# Side-chain changes in a nanobody against a ModE family regulator

The target was a ModE family transcriptional regulator from Thiomicrospira, possibly just one domain of it. The site considered here consisted mostly of helices, with some neighbouring loops.

Target sequence: MNLQQKLPGEVLSDSIRGRVWLMAPNGESYFGKGRILLLERIAECGSISQAAKSMNMSYKKAWRLVDEMNQAAAEPLVVSEAGGRQGGGTRITPAAERVIAQYHQLHAALLAFCAEQERILARQDTADGSSE

Starting binder, a 120-residue nanobody: EVQLVESGGGLVQAGGSLRLSCAASGFTISKNDAYWYRQAPGKEREWVAAIYLLGATLYADSVKGRFTISRDNSKNTVYLQMNSLKPEDTAVYYCNVEKWLRIDEEEEYWGQGTQVTVSS

Predicted structure:
């Protein structure tokens, strides 16, 4: 899916976009920004159900994604805590915190890289235009 | 309607400080990642700082140690505290929020920007 679009007449540098994914240790396809956000929302809410609701996602899909992430990671990312009659909850683990931090650092580096490439391309376009 | 409105820009001498605000309406800023970008005259827009849902913050190398991004959820507002300002910090500063509609699907919102001018 192309989430970026260059319209006629737009400066090339305004259209540079990028995405980054983390590969799971078992070779699973990726941890993208959506799955990172799901982990963050679970940590905030203490509940897979509430996290799913906040992302307009069915509970069934959210649970499946959590299960997939836990199976793909070297350590569990999301755990349930038994609570008996007092209720239990869901929390993220230290392993999940590390994945979130790593993803944020990579994403910020991507943003900085895209900005630098936009500057380089803009200088090239200006140089081409000035030769006329 | 989703709206981001930046404020707090102005003229300041080198070495001075300013605090920018980005007030959000039509959505809850604390449920989303928020960013500051800037664009100097004749240059491309560049990323400056990020604040993530759980409160982690990251900065571009050019502003580390001088700028601080923060959030006040009760006011639905993100801030950029800018200290030790330099003439090269002169730019229009933009607030940006990525609102996630569902996994792998997001909408991007920008404010109209606020001018910061740092005189030598």
């Amino acid at each position: 899916m192309n989430l970026q679009q260059k319209l006629p007449g737009e400066v090339l540098s305004d259209s540079i976009r990028g995405r980054v994914w983390l590969m799971a240790p078992n070779g699973e396809s990726y941890f993208g920004k959506g799955r990172i956000l799901l982990l963050e929302r679970i940590a905030e809410c203490g509940s897979i159900s509430q996290a799913a609701k906040s992302m307009n996602m069915s509970y069934k899909k959210a649970w499946r994604l959590v299960d997939e992430m836990n199976q793909a990671a070297a350590e569990p990312l999301v755990v349930s805590e038994a609570g008996g009659r007092q209720g239990g909850g869901t929390r993220i683990t230290p392993a999940a915190e590390r994945v979130i931090a790593q993803y944020h650092q990579l994403h910020a580096a991507l943003l900085a890289f895209c900005a630098e490439q936009e500057r380089i391309l803009a200088r090239q376009d200006t140089a081409d235009g000035s030769s006329e | 309607e989703v709206q981001l409105v930046e404020s707090g820009g102005g003229l300041v001498q080198a070495g001075g400080s300013l605090r920018l605000s980005c007030a959000a309406s039509g959505f809850t800023i604390s449920k989303n990642d928020a960013y500051w970008y800037r664009q100097a005259p004749g240059k491309e827009r560049e990323w400056v700082a990020a604040i993530y849902l759980l409160g982690a913050t990251l900065y571009a190398d050019s502003v580390k140690g001088r700028f601080t991004i923060s959030r006040d959820n009760s006011k639905n507002t993100v801030y950029l505290q800018m200290n030790s300002l330099k003439p090269e910090d002169t730019a229009v500063y933009y607030c940006n929020v990525e609102k996630w509609l569902r996994i792998d699907e997001e909408e991007e919102y920008w404010g109209q920007g606020t001018q910061v001018t740092v005189s030598s």

All structures and binding effects described here were computed, and none was measured. Numbering runs sequentially along each chain, not by an antibody scheme, and the CDRs are the nanobody's three variable loops.

Each variant was built on, and compared with, the best design so far, called the baseline. The starting binder could not be placed reliably on the target, so its residues had no assignable contacts.

## Tyr52→Ser

This change replaced an aromatic CDR2 side chain with a small polar one. Under Tyr52→Ser, predicted affinity went down. The variant's placement was also uncertain, leaving no structural explanation.

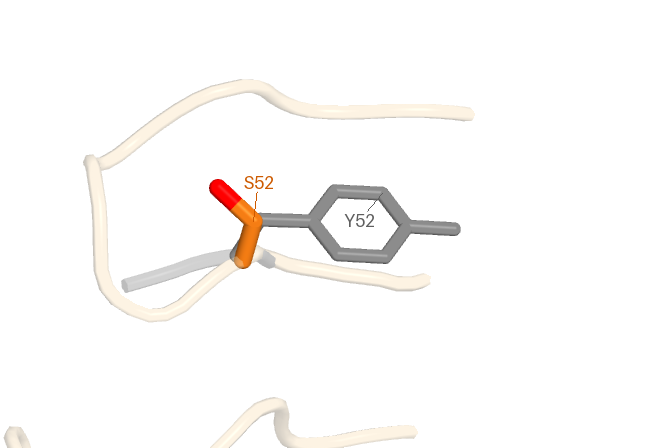
Tyr52→Ser, with the old binder laid onto the new pose, shows the old side chain in gray and the new in orange, with no target residue (blue in other close-ups) near enough to draw. In every panel, a dashed line is a polar contact in that particular model; the description keeps to bonds found in a majority of the models.

## Asn32→Tyr

In CDR1, a small amide became a large phenol. With Tyr32 in place, the binder was predicted to underperform the baseline. No dependable pose emerged to show why.

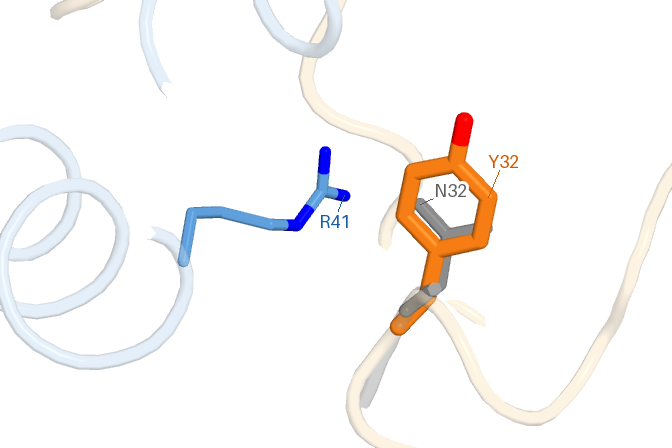
Asn32→Tyr is shown with target Arg41.

## Tyr52→Phe

This change kept the CDR2 ring but removed its hydroxyl. Modelled binding suffered. The hydroxyl may have mattered, although no trustworthy contacts supported that inference.

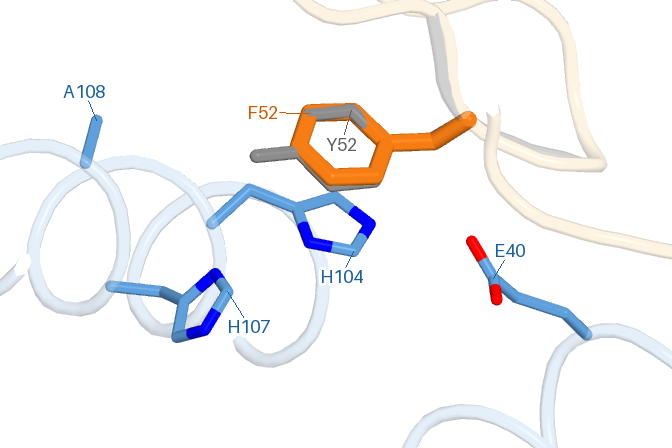
Tyr52→Phe is shown with target Glu40, His104, His107 and Ala108.

## Arg102→Trp

In CDR3, a positive charge gave way to a bulky aromatic group. Under this change, computed affinity fell. The binder's position remained unresolved, and so did the cause.

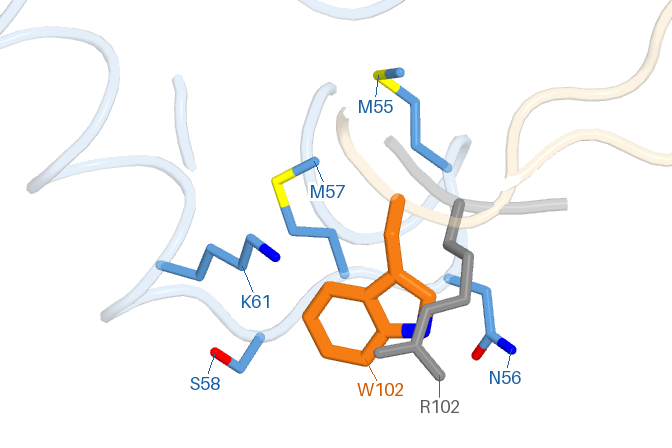
Arg102→Trp is shown with target Met55, Asn56, Met57, Ser58 and Lys61.

## Leu54→Gln

A hydrophobic CDR2 residue became polar. With Gln54, the binder was expected to bind less well than the baseline. Losing nonpolar surface may have hurt, but the pose was too uncertain to tell.

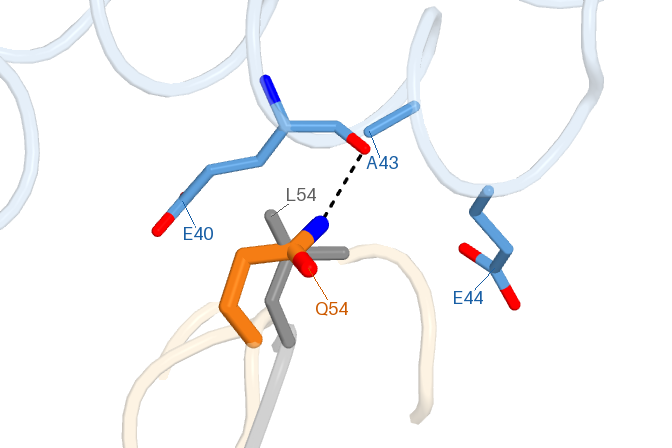
Leu54→Gln is shown with target Glu40, Ala43 and Glu44.

## Leu58→Arg

Another CDR2 leucine became long and positively charged. Predicted binding was essentially unaffected. The variant did adopt a credible pose, with Arg58 hydrogen-bonding to the backbone of target Ala101 and resting against Ala108, but it was not carried forward.

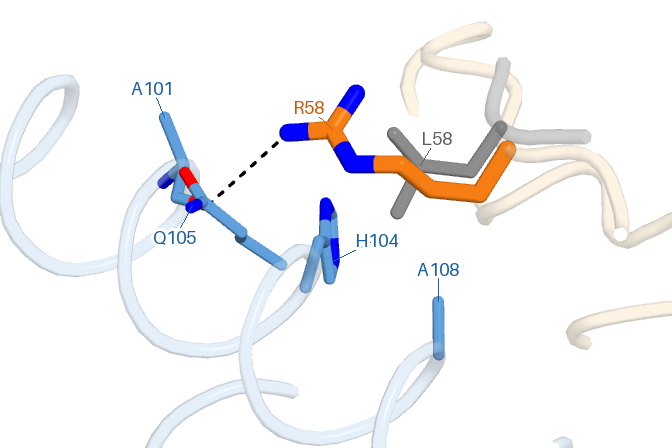
Leu58→Arg is shown with target Ala101, His104, Gln105 and Ala108.

## Ala56→Ile

This change added branched hydrophobic bulk to CDR2. Under Ala56→Ile, modelled affinity dropped. There was no reliable complex from which to read a reason.

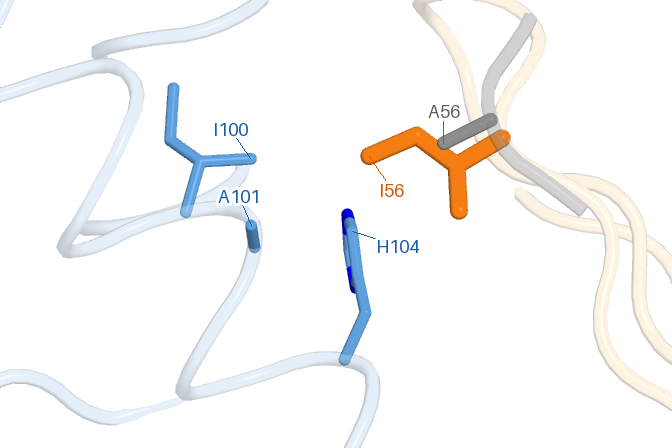
Ala56→Ile is shown with target Ile100, Ala101 and His104.

## Glu98→Asp

An acidic CDR3 side chain was shortened by one carbon. With Asp98, the binder fell short of the baseline in the prediction. Reduced reach was a possible cause, though the placement stayed uncertain.

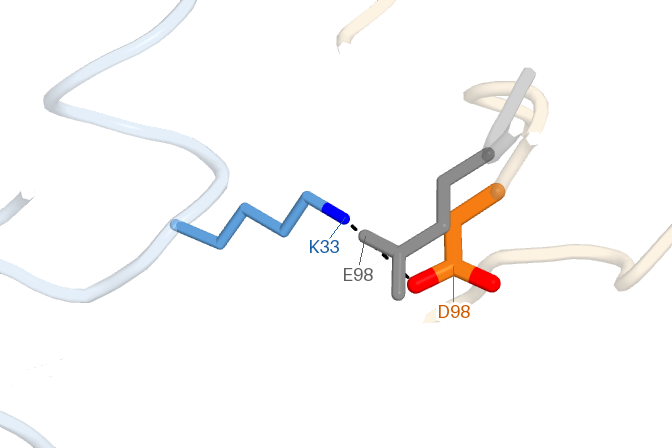
Glu98→Asp is shown with target Lys33.

## Lys31→Gly

This change removed a positive CDR1 side chain altogether. Predicted binding improved, and the variant became the baseline. It had a well-defined pose, in which the Gly31 backbone hydrogen-bonded to target Arg41. Removing a like charge, or gaining glycine's flexibility, probably let the loop approach that arginine.

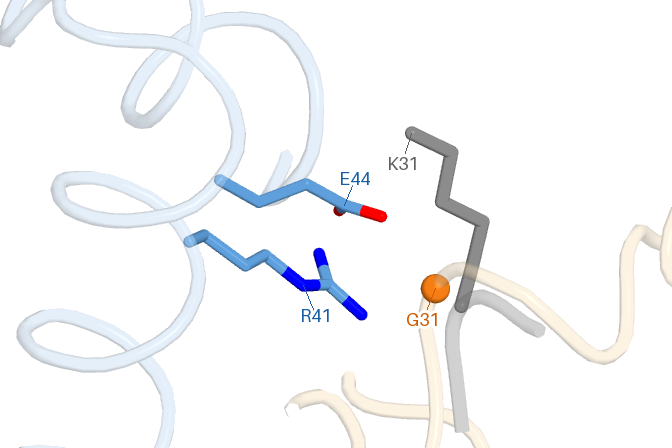
Lys31→Gly is shown with target Arg41 and Glu44.

## Leu58→Lys

In the new baseline, CDR2 Leu58 lay against target His104, Gln105 and Ala108. Under Leu58→Lys, computed affinity went up, and the change was kept.

Lys58 still touched His104 and Ala108. Binder Trp47 gained contact with target Ala112, and binder Tyr52 a hydrogen bond to His107, while binder Leu54 left target Glu44. The benefit may have come from this reseating rather than charge alone, since arginine had been neutral, albeit in a different background.

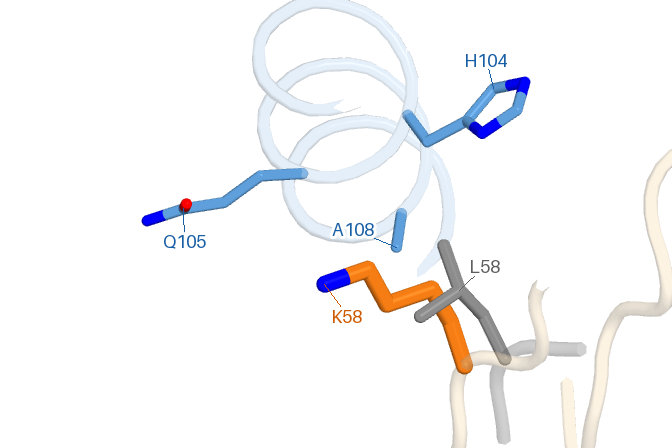
Leu58→Lys is shown with target His104, Gln105 and Ala108.

## Trp100→Gln

CDR3 Trp100 covered target Lys33, Gly34 and Leu37. With glutamine in its place, the binder was predicted to roughly match the baseline, so tryptophan stayed. Gln100 retained only the Leu37 contact, but binder Ile103 reached target Lys61, perhaps offsetting the loss.

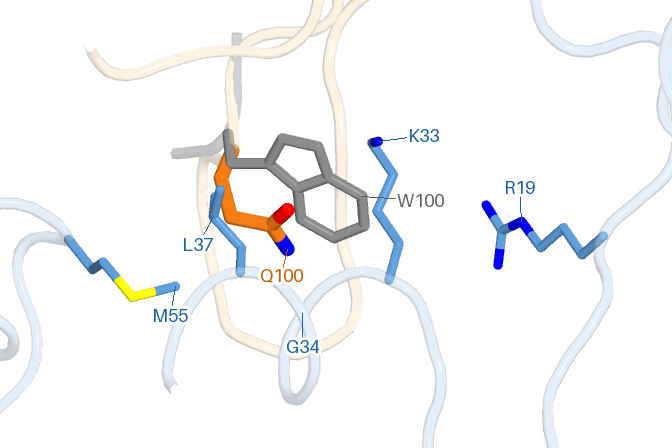
Trp100→Gln is shown with target Lys33, Gly34 and Leu37.

## Leu101→Asn

CDR3 Leu101 hydrogen-bonded through its backbone to target Asn56. On changing it to asparagine, modelled binding improved, giving a new baseline.

Asn101 made a backbone-to-backbone bond with Asn56, and the binder's Trp100 backbone gained one to target Arg41. Binder Leu54 and Ile103 lost contact with target Ala43 and Leu65, respectively, and binder Glu106 lost its salt bridge to target Arg19. A polar residue may have suited a position where leucine found nothing to bury against.

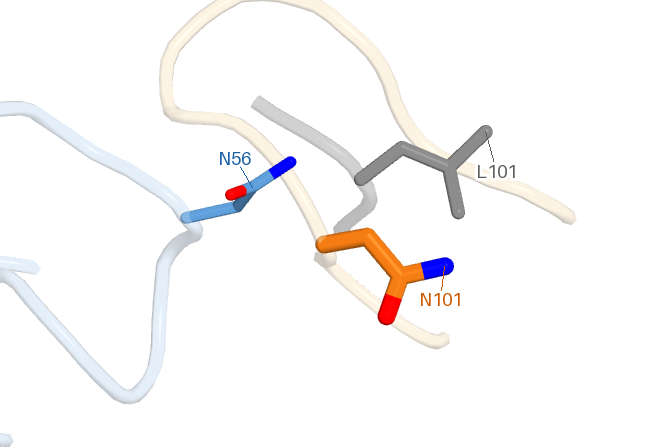
Leu101→Asn is shown with target Asn56.

## Glu106→Asp

CDR3 Glu106 now had no persistent partner on the target. Under Glu106→Asp, predicted affinity fell sharply, and the binder could no longer be placed reliably. Direct contacts did not explain this; the shorter side chain may have disturbed the loop's shape.

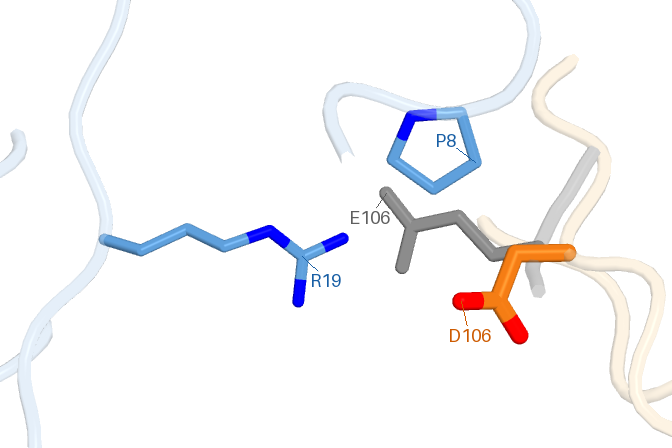
Glu106→Asp, with the variant laid onto the earlier design's pose, is shown with target Pro8 and Arg19.

## Asp33→Trp

CDR1 Asp33 formed a salt bridge with target Lys33 but sat near the like-charged target Glu40. With Trp33 in place, the binder was predicted to outbind the baseline, and replaced it.

The indole nestled against target Lys33, Ile36, Leu37, Glu40, Tyr103 and His107, and hydrogen-bonded to Glu40. It probably helped by filling a partly hydrophobic patch and removing repulsion. Meanwhile, binder Glu106 formed a salt bridge with target Lys33, and binder Leu54 regained target Ala43.

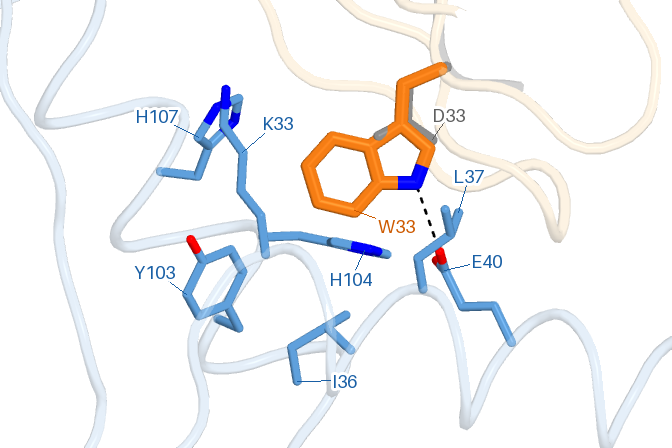
Asp33→Trp is shown with target Lys33, Ile36, Leu37, Glu40, Tyr103 and His107.

## Glu108→Asn

CDR3 Glu108 formed a salt bridge with target Arg17 and lay against Gln5, to which its backbone hydrogen-bonded. On the change to asparagine, computed binding was about the same, and glutamate stayed. Asn108 only grazed target Gly9 and Arg17, suggesting that the original interactions contributed little.

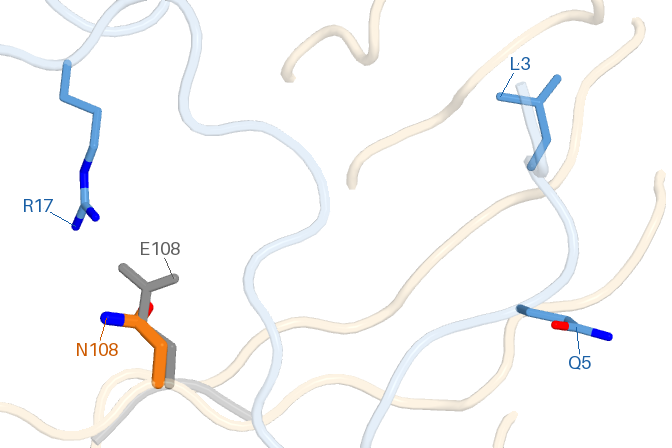
Glu108→Asn is shown with target Leu3, Gln5 and Arg17.

## Tyr52→Leu

By this point, CDR2 Tyr52 leaned on target His104 and His107 and hydrogen-bonded to the latter. Under Tyr52→Leu, modelled affinity dropped steeply, and the pose became unreliable. Together with the earlier serine and phenylalanine results, this suggested that the position needed both ring and hydroxyl.

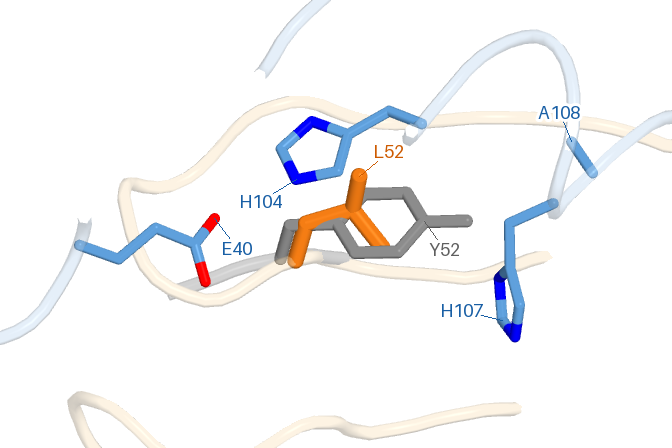
Tyr52→Leu, with the variant laid onto the earlier design's pose, is shown with target Glu40, His104, His107 and Ala108.

## Tyr35→Trp

CDR1 Tyr35 rested on target His107 and Leu111. With Trp35, the binder was expected to bind far less well than the baseline. The larger ring kept both contacts, but binder Tyr52 lost its packing against His107, and binder Glu46 its salt bridge to target Arg119. The extra bulk probably nudged the binder out of position.

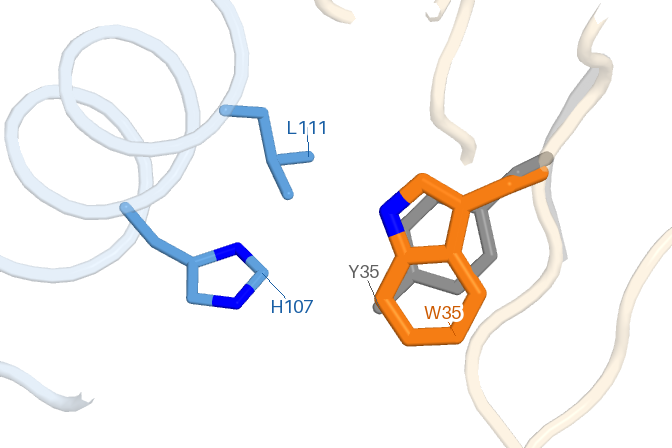
Tyr35→Trp is shown with target His107 and Leu111.

## Asn101→Ser

CDR3 Asn101 now only brushed target Ser54, Met55 and Asn56. On the change to serine, predicted binding held steady, so asparagine remained. Ser101 touched the same residues just as lightly, consistent with either small polar side chain being adequate.

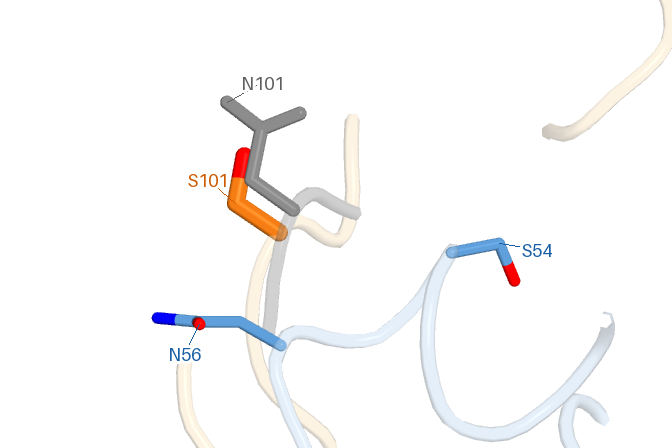
Asn101→Ser is shown with target Ser54 and Asn56.

## The resulting design and the target's preferences

The best design combined Lys31→Gly, Leu58→Lys, Leu101→Asn and Asp33→Trp. It had a confidently modelled interface and was predicted to bind far better than the starting nanobody.

Final sequence: EVQLVESGGGLVQAGGSLRLSCAASGFTISGNWAYWYRQAPGKEREWVAAIYLLGATKYADSVKGRFTISRDNSKNTVYLQMNSLKPEDTAVYYCNVEKWNRIDEEEEYWGQGTQVTVSS

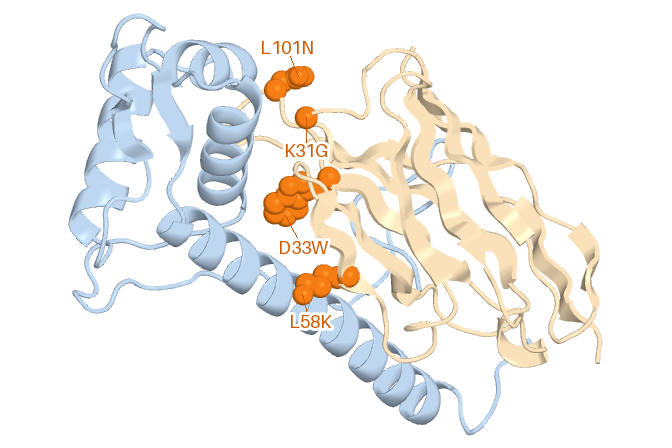
The whole final complex shows the target in pale blue and the binder in pale orange, with side chains that differ from the start as orange spheres.

The predictions favored an aromatic core on the binder. Trp33 filled the patch around target Ile36, Leu37 and Tyr103, while Tyr35 and Tyr52 met target His107. Around this core, they favored glycine at binder position 31 beside target Arg41, lysine at 58 against target His104 and Ala108, and a small polar residue at 101.

Binder Glu98 and Glu106 both paired with target Lys33, and each did better than aspartate when tested. Binder Leu54, against target Glu40, Ala43 and Glu44, was preferred to glutamine in the starting background. Binder Trp47 and Ile103 added hydrophobic contacts but were never varied, while positions 100 and 108 each tolerated a polar amide.

The largest predicted penalties came from putting leucine at binder position 52, enlarging Tyr35 and shortening Glu106. The predictions also argued against an acid at binder position 33, close to target Glu40, and lysine at 31, close to target Arg41.